# Designing a nanobody against ribosomal protein bS6

How does a binder grip a surface where greasy side chains lie among charges and exposed backbone? It has to cover the hydrophobic groups while giving each polar group it buries a partner in place of water. That is the problem posed by this site on small ribosomal subunit protein bS6. Every structure and outcome here is a prediction, and none rests on a binding measurement.

Target sequence: MNNYELMVIYTPILSNDEFKAATKNLKKFITDNGGEIVGDNPWGLKSFAYPIDKKTTGLYYVLEFKAAPSFNSKLQIQMSRDESIMRTLLTALDKHAVAYNARKRNGESTNVKSNSLTENTEA

Starting nanobody: QVQLQESGGGLVQPGGSLRLSCAASGFTSGDYLDSWVRQAPGEGREWVSAITRKSGSTYYADSVKGRFTIARDNVKNTLYLLMDSLKSDDTAVYYCARIIYNSRYKSASDIWGQGTQVTVSS

Predicted structure:
């Protein structure tokens, strides 16, 4: 069992109910395949530079889970079939990243700027 | 080819109210999100509120919840932002933006208006 962090960017046109259902279904797919949900964070409507290069407006959902490495390809295929998912980033976590994420969930060492999507730089 | 034009900005006292309008000219096929974004001097852009075309689902930034109301008139093709209990922190240029989702490419593209100035001064 390895630790993973998954960022999913859903289309901004989902209703609140559709977004909640989509994230619930994603978590269910992980648990049905032997994974364990460690924590999740529905950031909601944001406009960030996706890690590579381009600003993407969408509904952002961040999920930490444990799973066998063999599950990753099945997860990627499942997400690619979801028409509401625009982008994903799956990252393997080491023990330091896991500890850091646990501290963030407990409110230690970092603050998230809260009421604005303006953390993104604009031209 | 949609164009967006904001109006209704101006100078108002703290505690006052304004209604912003965003008229859309042209037709957008498919699904989209209409939104209000503001930018205060020297700061980045802040998503204030949004409304989805089909479901009418609304989003509000925490800083404006309970004070601002977004509404859309589909007959007039016009988006509104009703702003109550205005504070000096609400001073900004307010933009409307339409975010169009393309399911074929799984991508969103945006169209922006020119903005309208809202100034809240004591």

Residues are numbered sequentially along each chain, not by an antibody scheme. Each candidate is made from the parent, the best design so far, and compared with it. Edits are always to the nanobody, whose variable loops are CDR1, CDR2 and CDR3.

1. What happens if we change Leu33 to Ala, Ser55 to Asp and Ile99 to Phe, one edit in each loop? Leu33 rests against target Leu45, while Ser55 and Ile99 graze target Ser15 and Pro12, respectively. The combination is predicted to diminish binding, so the parent stays. The nanobody shifts, setting Ala33 against target Ile13 and Phe99 against target Pro12 and Thr57. Its Lys54 also gains a salt bridge to target Glu18, and its Ser103 meets target Glu83. These new contacts do not explain the loss.

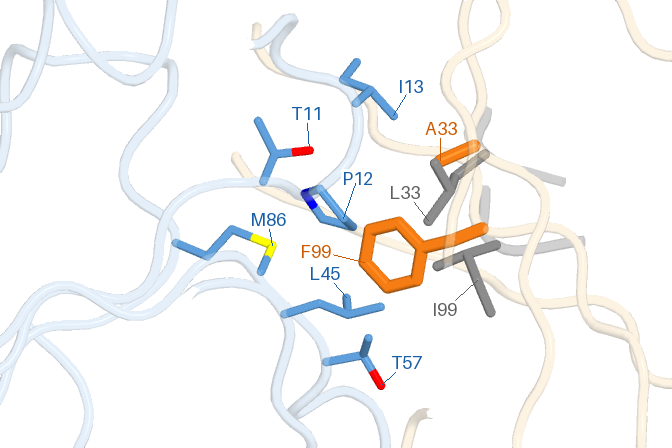
Ile99 to Phe and Leu33 to Ala near target Pro12, Ile13, Leu45 and Thr57, with old side chains gray, new ones orange and target residues blue. Throughout, dashed lines are the polar contacts of just the one model drawn; the text follows the consensus of the predictions, so the two can differ.

2. What about Ala108 to Val, in CDR3, where the small alanine only just reaches target Thr57 and Met86? This edit is predicted to boost binding, and the candidate becomes the parent. In a shifted pose, Val108 lies against target Pro12 and Met86, and nanobody Lys106 also settles on that methionine. Valine's two extra carbons probably fill space beside these hydrophobic groups.

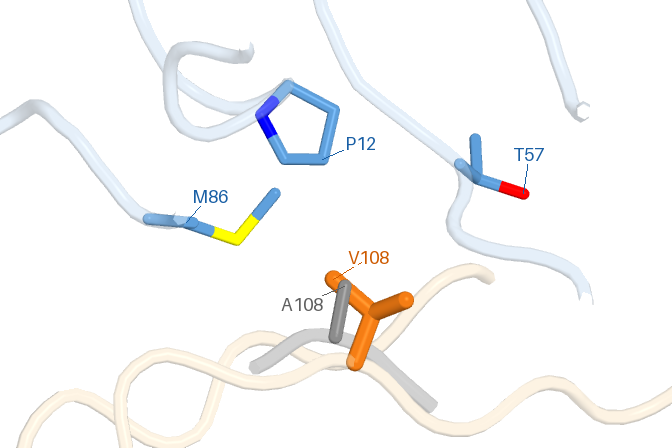
Ala108 to Val beside target Pro12, Thr57 and Met86.

3. How do Thr58 to Tyr, Ile99 to Asn and Lys106 to Leu fare together? Thr58 brushes target Glu119 and Asn120, Ile99 leans on target Thr57, and Lys106 contacts target Met86 and has a backbone hydrogen bond with target Arg87. The edits are predicted to diminish binding sharply and are dropped. No reliable pose emerges, so we can only suspect that disturbing two CDR3 contacts is costly.

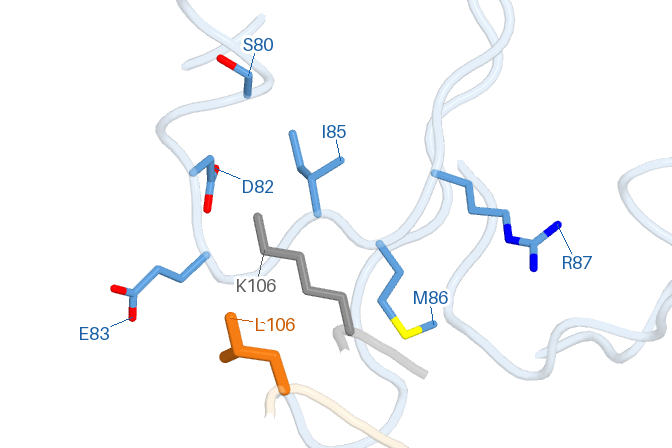
Lys106 to Leu among target Ser80, Asp82, Met86 and Arg87.

4. Does Thr58 to Asn matter alone, given this CDR2 threonine's faint contact with target Glu119 and Asn120? Predicted binding stays about the same, and we keep the parent. Asn58 finds no lasting partner, which suggests that the original contact contributes little.

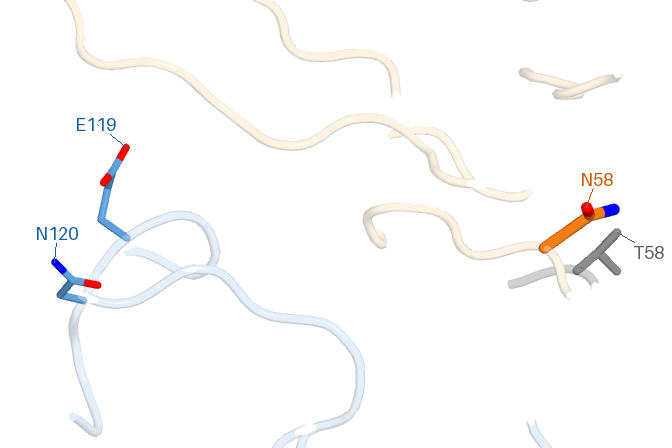
Thr58 to Asn with target Glu119 and Asn120.

5. What would you expect from Lys54 to Arg, at a CDR2 position with no steady hold on the target? The edit leaves predicted binding essentially unchanged and is not kept. Arg54 does form a salt bridge with target Glu18, but the cost of shedding water and ordering a flexible side chain may cancel the attraction.

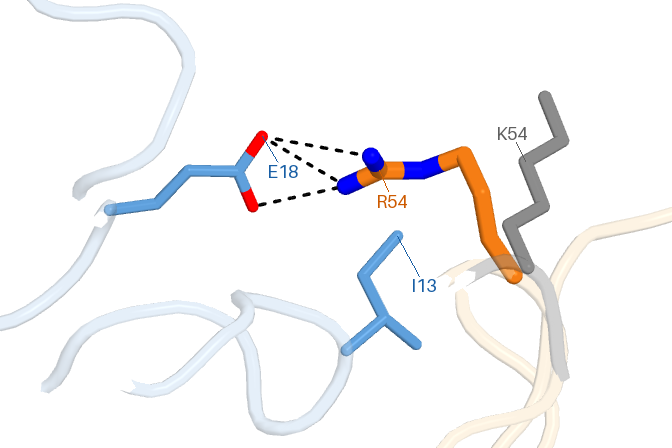
Lys54 to Arg with target Ile13 and Glu18.

6. And Ser103 to Ala, which removes a hydroxyl from a CDR3 residue lacking any regular target contact? There is little change in predicted binding, so the parent stands. Alanine makes no steady contact either, and the hydroxyl seems dispensable.

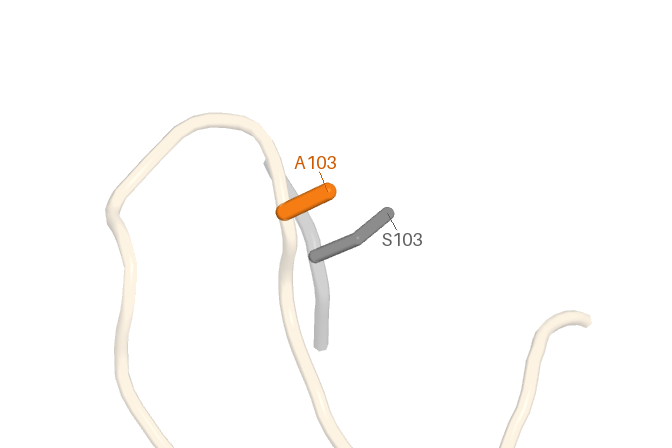
Ser103 to Ala, with no target residue near enough to draw.

7. What follows from Asp31 to Met, Thr58 to Ser and Ser107 to Ile? Asp31, in CDR1, sits against target Ile13; Thr58 skims target Glu119 and Asn120, and Ser107 skims target Met86 and Arg87. The prediction is greatly diminished binding, and the candidate is set aside. Without a trustworthy pose, contacts cannot tell us which edit is responsible.

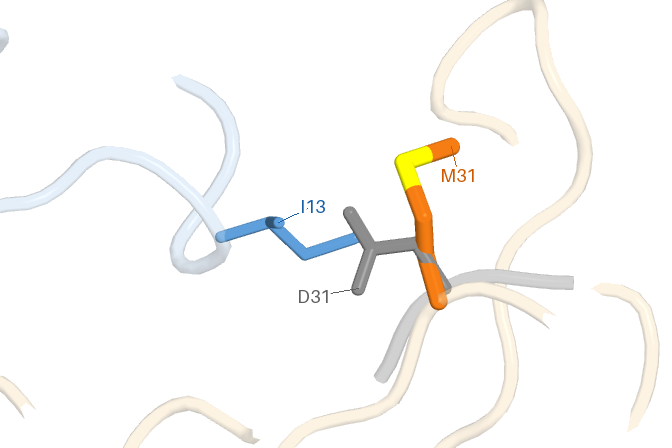
Asp31 to Met beside target Ile13.

8. Where do Tyr59 to Gln, Ile99 to His and Lys106 to Val take us? Tyr59, in CDR2, hydrogen-bonds to the target's Leu14 backbone and contacts its Asn16, Leu59, Leu117 and Thr118. Ile99 meets target Thr57, and Lys106 engages target Met86 and Arg87. This set is predicted to diminish binding severely, leaving the parent in place. The nanobody cannot be placed with confidence, perhaps because two loops lose support at once.

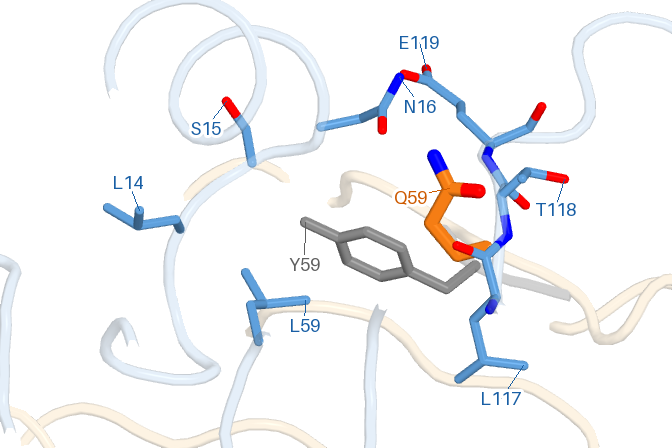
Tyr59 to Gln, laid onto the parent's pose, near target Leu14, Asn16 and Leu59.

9. What if Tyr59 to Gln comes instead with Tyr101 to Thr and Lys106 to Phe? Tyr59 and Lys106 hold the contacts just described, and Tyr101 lies across target Thr11, Ile13 and Met86. Predicted binding is again much diminished, and nothing carries forward. The pose is uncertain. Threonine is unlikely to span the patch that an aromatic ring covers, though any of the three edits could contribute.

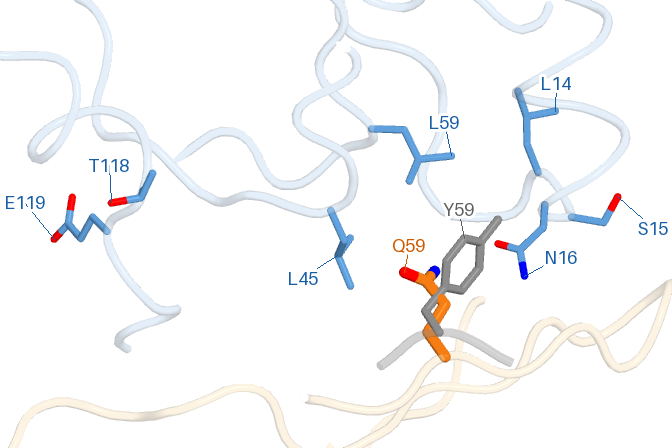
Tyr59 to Gln with target Leu14, Asn16, Leu45 and Leu59.

10. How does the parent respond to Ser55 to Asn, Thr58 to Asn and Ser107 to Trp? All three touch the target lightly: Ser55 at its Ser15, Thr58 at its Glu119 and Asn120, and Ser107 at its Met86 and Arg87. The trio is predicted to diminish binding greatly and is discarded. No dependable pose results. Since Thr58 to Asn is neutral alone, suspicion falls on the other edits or the combination; a bulky tryptophan might crowd CDR3.

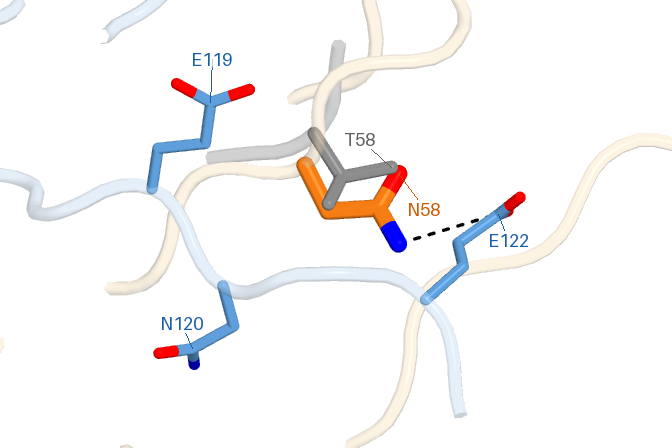
Thr58 to Asn near target Glu119, Asn120 and Glu122.

11. What do Thr52 to Tyr, Ser57 to Arg and Lys106 to Gln do? In CDR2, Thr52 rests on target Ile13 and Ser57 on target Ser15, while Lys106 holds target Met86 and Arg87. We retain the parent, as these edits are predicted to diminish binding steeply. There is no credible pose to inspect, but overcrowding in CDR2 and loss of the lysine are both plausible causes.

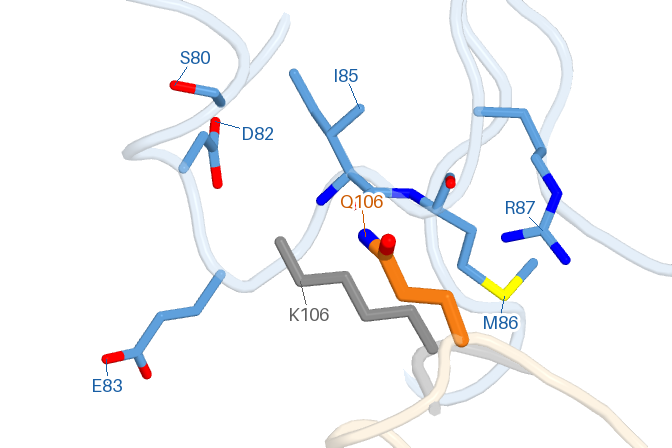
Lys106 to Gln, laid onto the parent's pose, near target Asp82, Met86 and Arg87.

12. What of Val108 to Tyr alone, where valine nestles against target Pro12 and Met86? This single edit is predicted to diminish binding drastically, so valine stays. The model finds no convincing arrangement. Because valine outperforms both alanine and tyrosine, the space probably welcomes some added hydrocarbon but not a long, rigid ring with a polar tip.

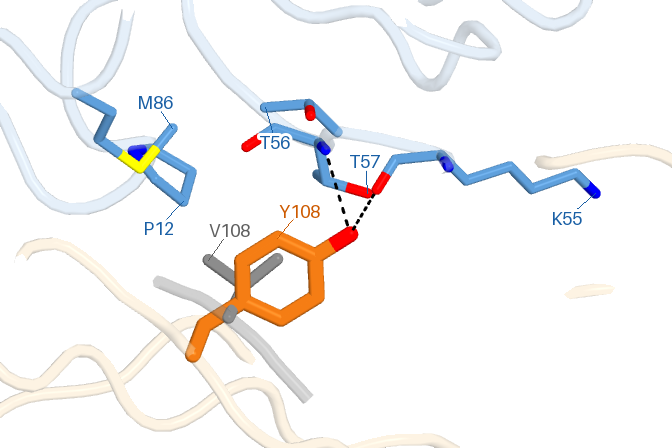
Val108 to Tyr among target Pro12, Lys55, Thr57 and Met86.

13. How would you judge Ile99 to Val, Tyr101 to His and Ser107 to Gly, all in CDR3? Ile99 contacts target Thr57, Tyr101 covers target Thr11, Ile13 and Met86, and Ser107 grazes target Met86 and Arg87. Predicted binding diminishes sharply, and the parent remains. The pose is unresolved; smaller side chains may cover too little surface, and glycine may loosen the loop.

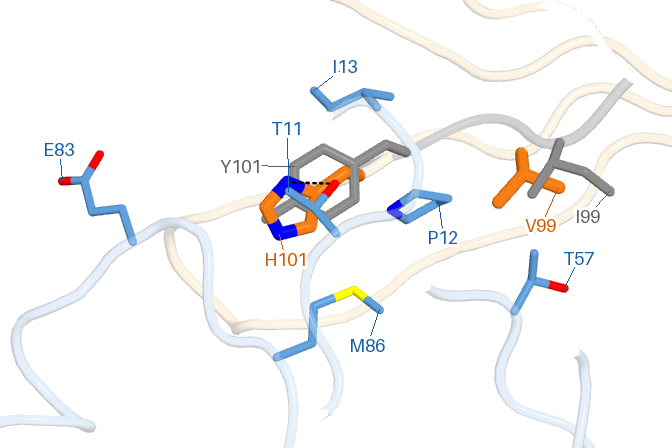
Tyr101 to His and Ile99 to Val near target Thr11, Ile13, Thr57 and Met86.

14. What comes of Asp31 to Ala, Ser55 to Gly and Ser57 to Asp? Asp31 lies on target Ile13, and Ser57 on target Ser15, which Ser55 only brushes. The edits are predicted to diminish binding and are not adopted. Ala31 still meets target Ile13, Gly55 has no steady contact, and Asp57 sits against target Ser15 and Asn16, hydrogen-bonding to the latter's backbone and side chain. Partly burying a charge may cost more than those bonds repay, although that edit is not tested alone.

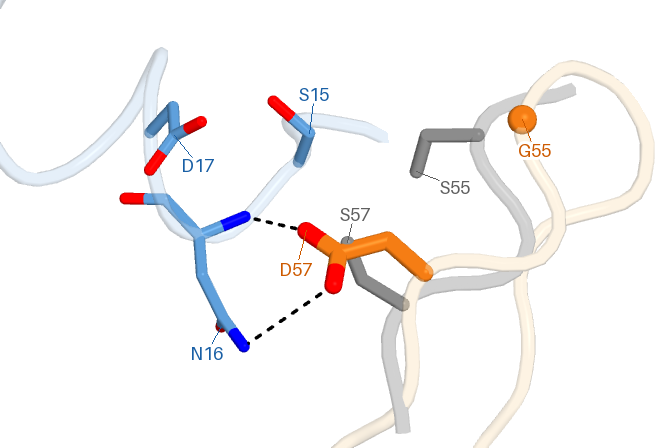
Ser57 to Asp and Ser55 to Gly beside target Ser15, Asn16 and Asp17.

15. Which way do Tyr59 to Arg, Val108 to Leu and Ser109 to Thr move things? Tyr59 bonds to the target's Leu14 backbone and touches its Asn16, Leu59, Leu117 and Thr118; Val108 meets target Pro12 and Met86; Ser109 has no steady partner. Together they are predicted to boost binding, giving us a new parent. Arg59 keeps the target Leu14 bond and Leu59 contact and hydrogen-bonds to target Asn16. Leu108 adds target Thr57 to valine's contacts, while Thr109 stays unengaged. Elsewhere, nanobody Ser57 bonds to target Asn16, and Trp47 loses its packing against target Ser47. Lys106 meets target Glu83 and trades its bond with target Arg87 for one to the Ile85 backbone. Better polar pairing and fuller packing may both help, but we cannot separate them.

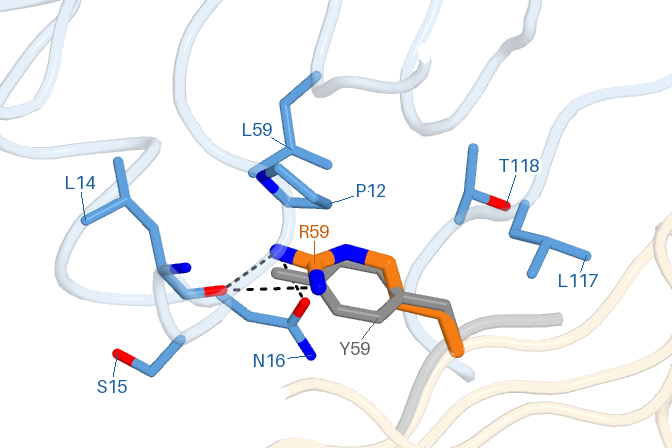
Tyr59 to Arg with target Leu14, Asn16 and Leu59.

16. What happens when Lys54 to Arg joins Ser103 to Pro and Tyr105 to Glu? In this parent Ser103 rests on target Glu83, and the other two have no persistent contact. A boost in binding is predicted, and all three edits are kept. Pro103 still rests on target Glu83, while Arg54 and Glu105 find no steady partner, so contacts do not explain the gain. Proline may stiffen CDR3 in a useful shape, but that is conjecture.

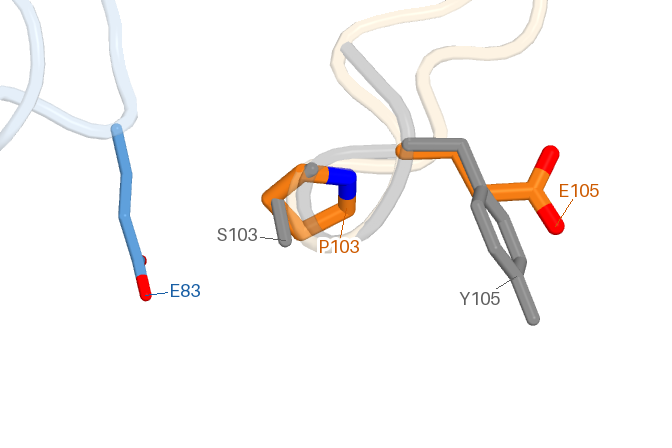
Ser103 to Pro and Tyr105 to Glu with target Glu83.

The best design overall carries Lys54 to Arg, Tyr59 to Arg, Ser103 to Pro, Tyr105 to Glu, Ala108 to Leu and Ser109 to Thr. Together these are predicted to boost binding greatly over the start, with moderate confidence in the modelled interface.

Final nanobody: QVQLQESGGGLVQPGGSLRLSCAASGFTSGDYLDSWVRQAPGEGREWVSAITRRSGSTRYADSVKGRFTIARDNVKNTLYLLMDSLKSDDTAVYYCARIIYNPREKSLTDIWGQGTQVTVSS

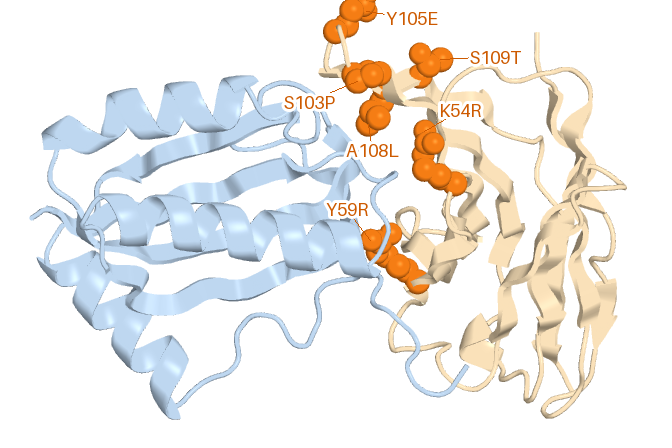
The final complex, with the target pale blue, the nanobody pale orange and side chains that differ from the start as orange spheres.

So what does this target want? The predictions favor hydrophobic cover for its Pro12, Ile13 and Met86. Nanobody Tyr101 supplies an aromatic ring and also bonds to the target's Glu83 backbone. Position 108, the clearest lesson from single edits, suits a medium aliphatic side chain: valine, or leucine as part of a group. Around them, nanobody Asp31 and Thr52 meet target Ile13, Leu33 meets target Pro12, and Ile99 and framework Trp47 meet target Thr57.

The predictions also favor hydrogen-bond donors for the target's exposed backbone. Nanobody Ser57 and Arg59 serve the stretch from target Leu14 to Asn16, while Lys106 reaches target Ser80, Asp82 and Ile85.

They argue against tyrosine at 108, and suggest caution in replacing nanobody Ile99, Tyr101, Lys106 or Ser107: every candidate that does so loses ground, though always with other edits present. Nor is an extra salt bridge or hydrogen bond enough reason to keep an edit, since either can appear without any boost in predicted binding.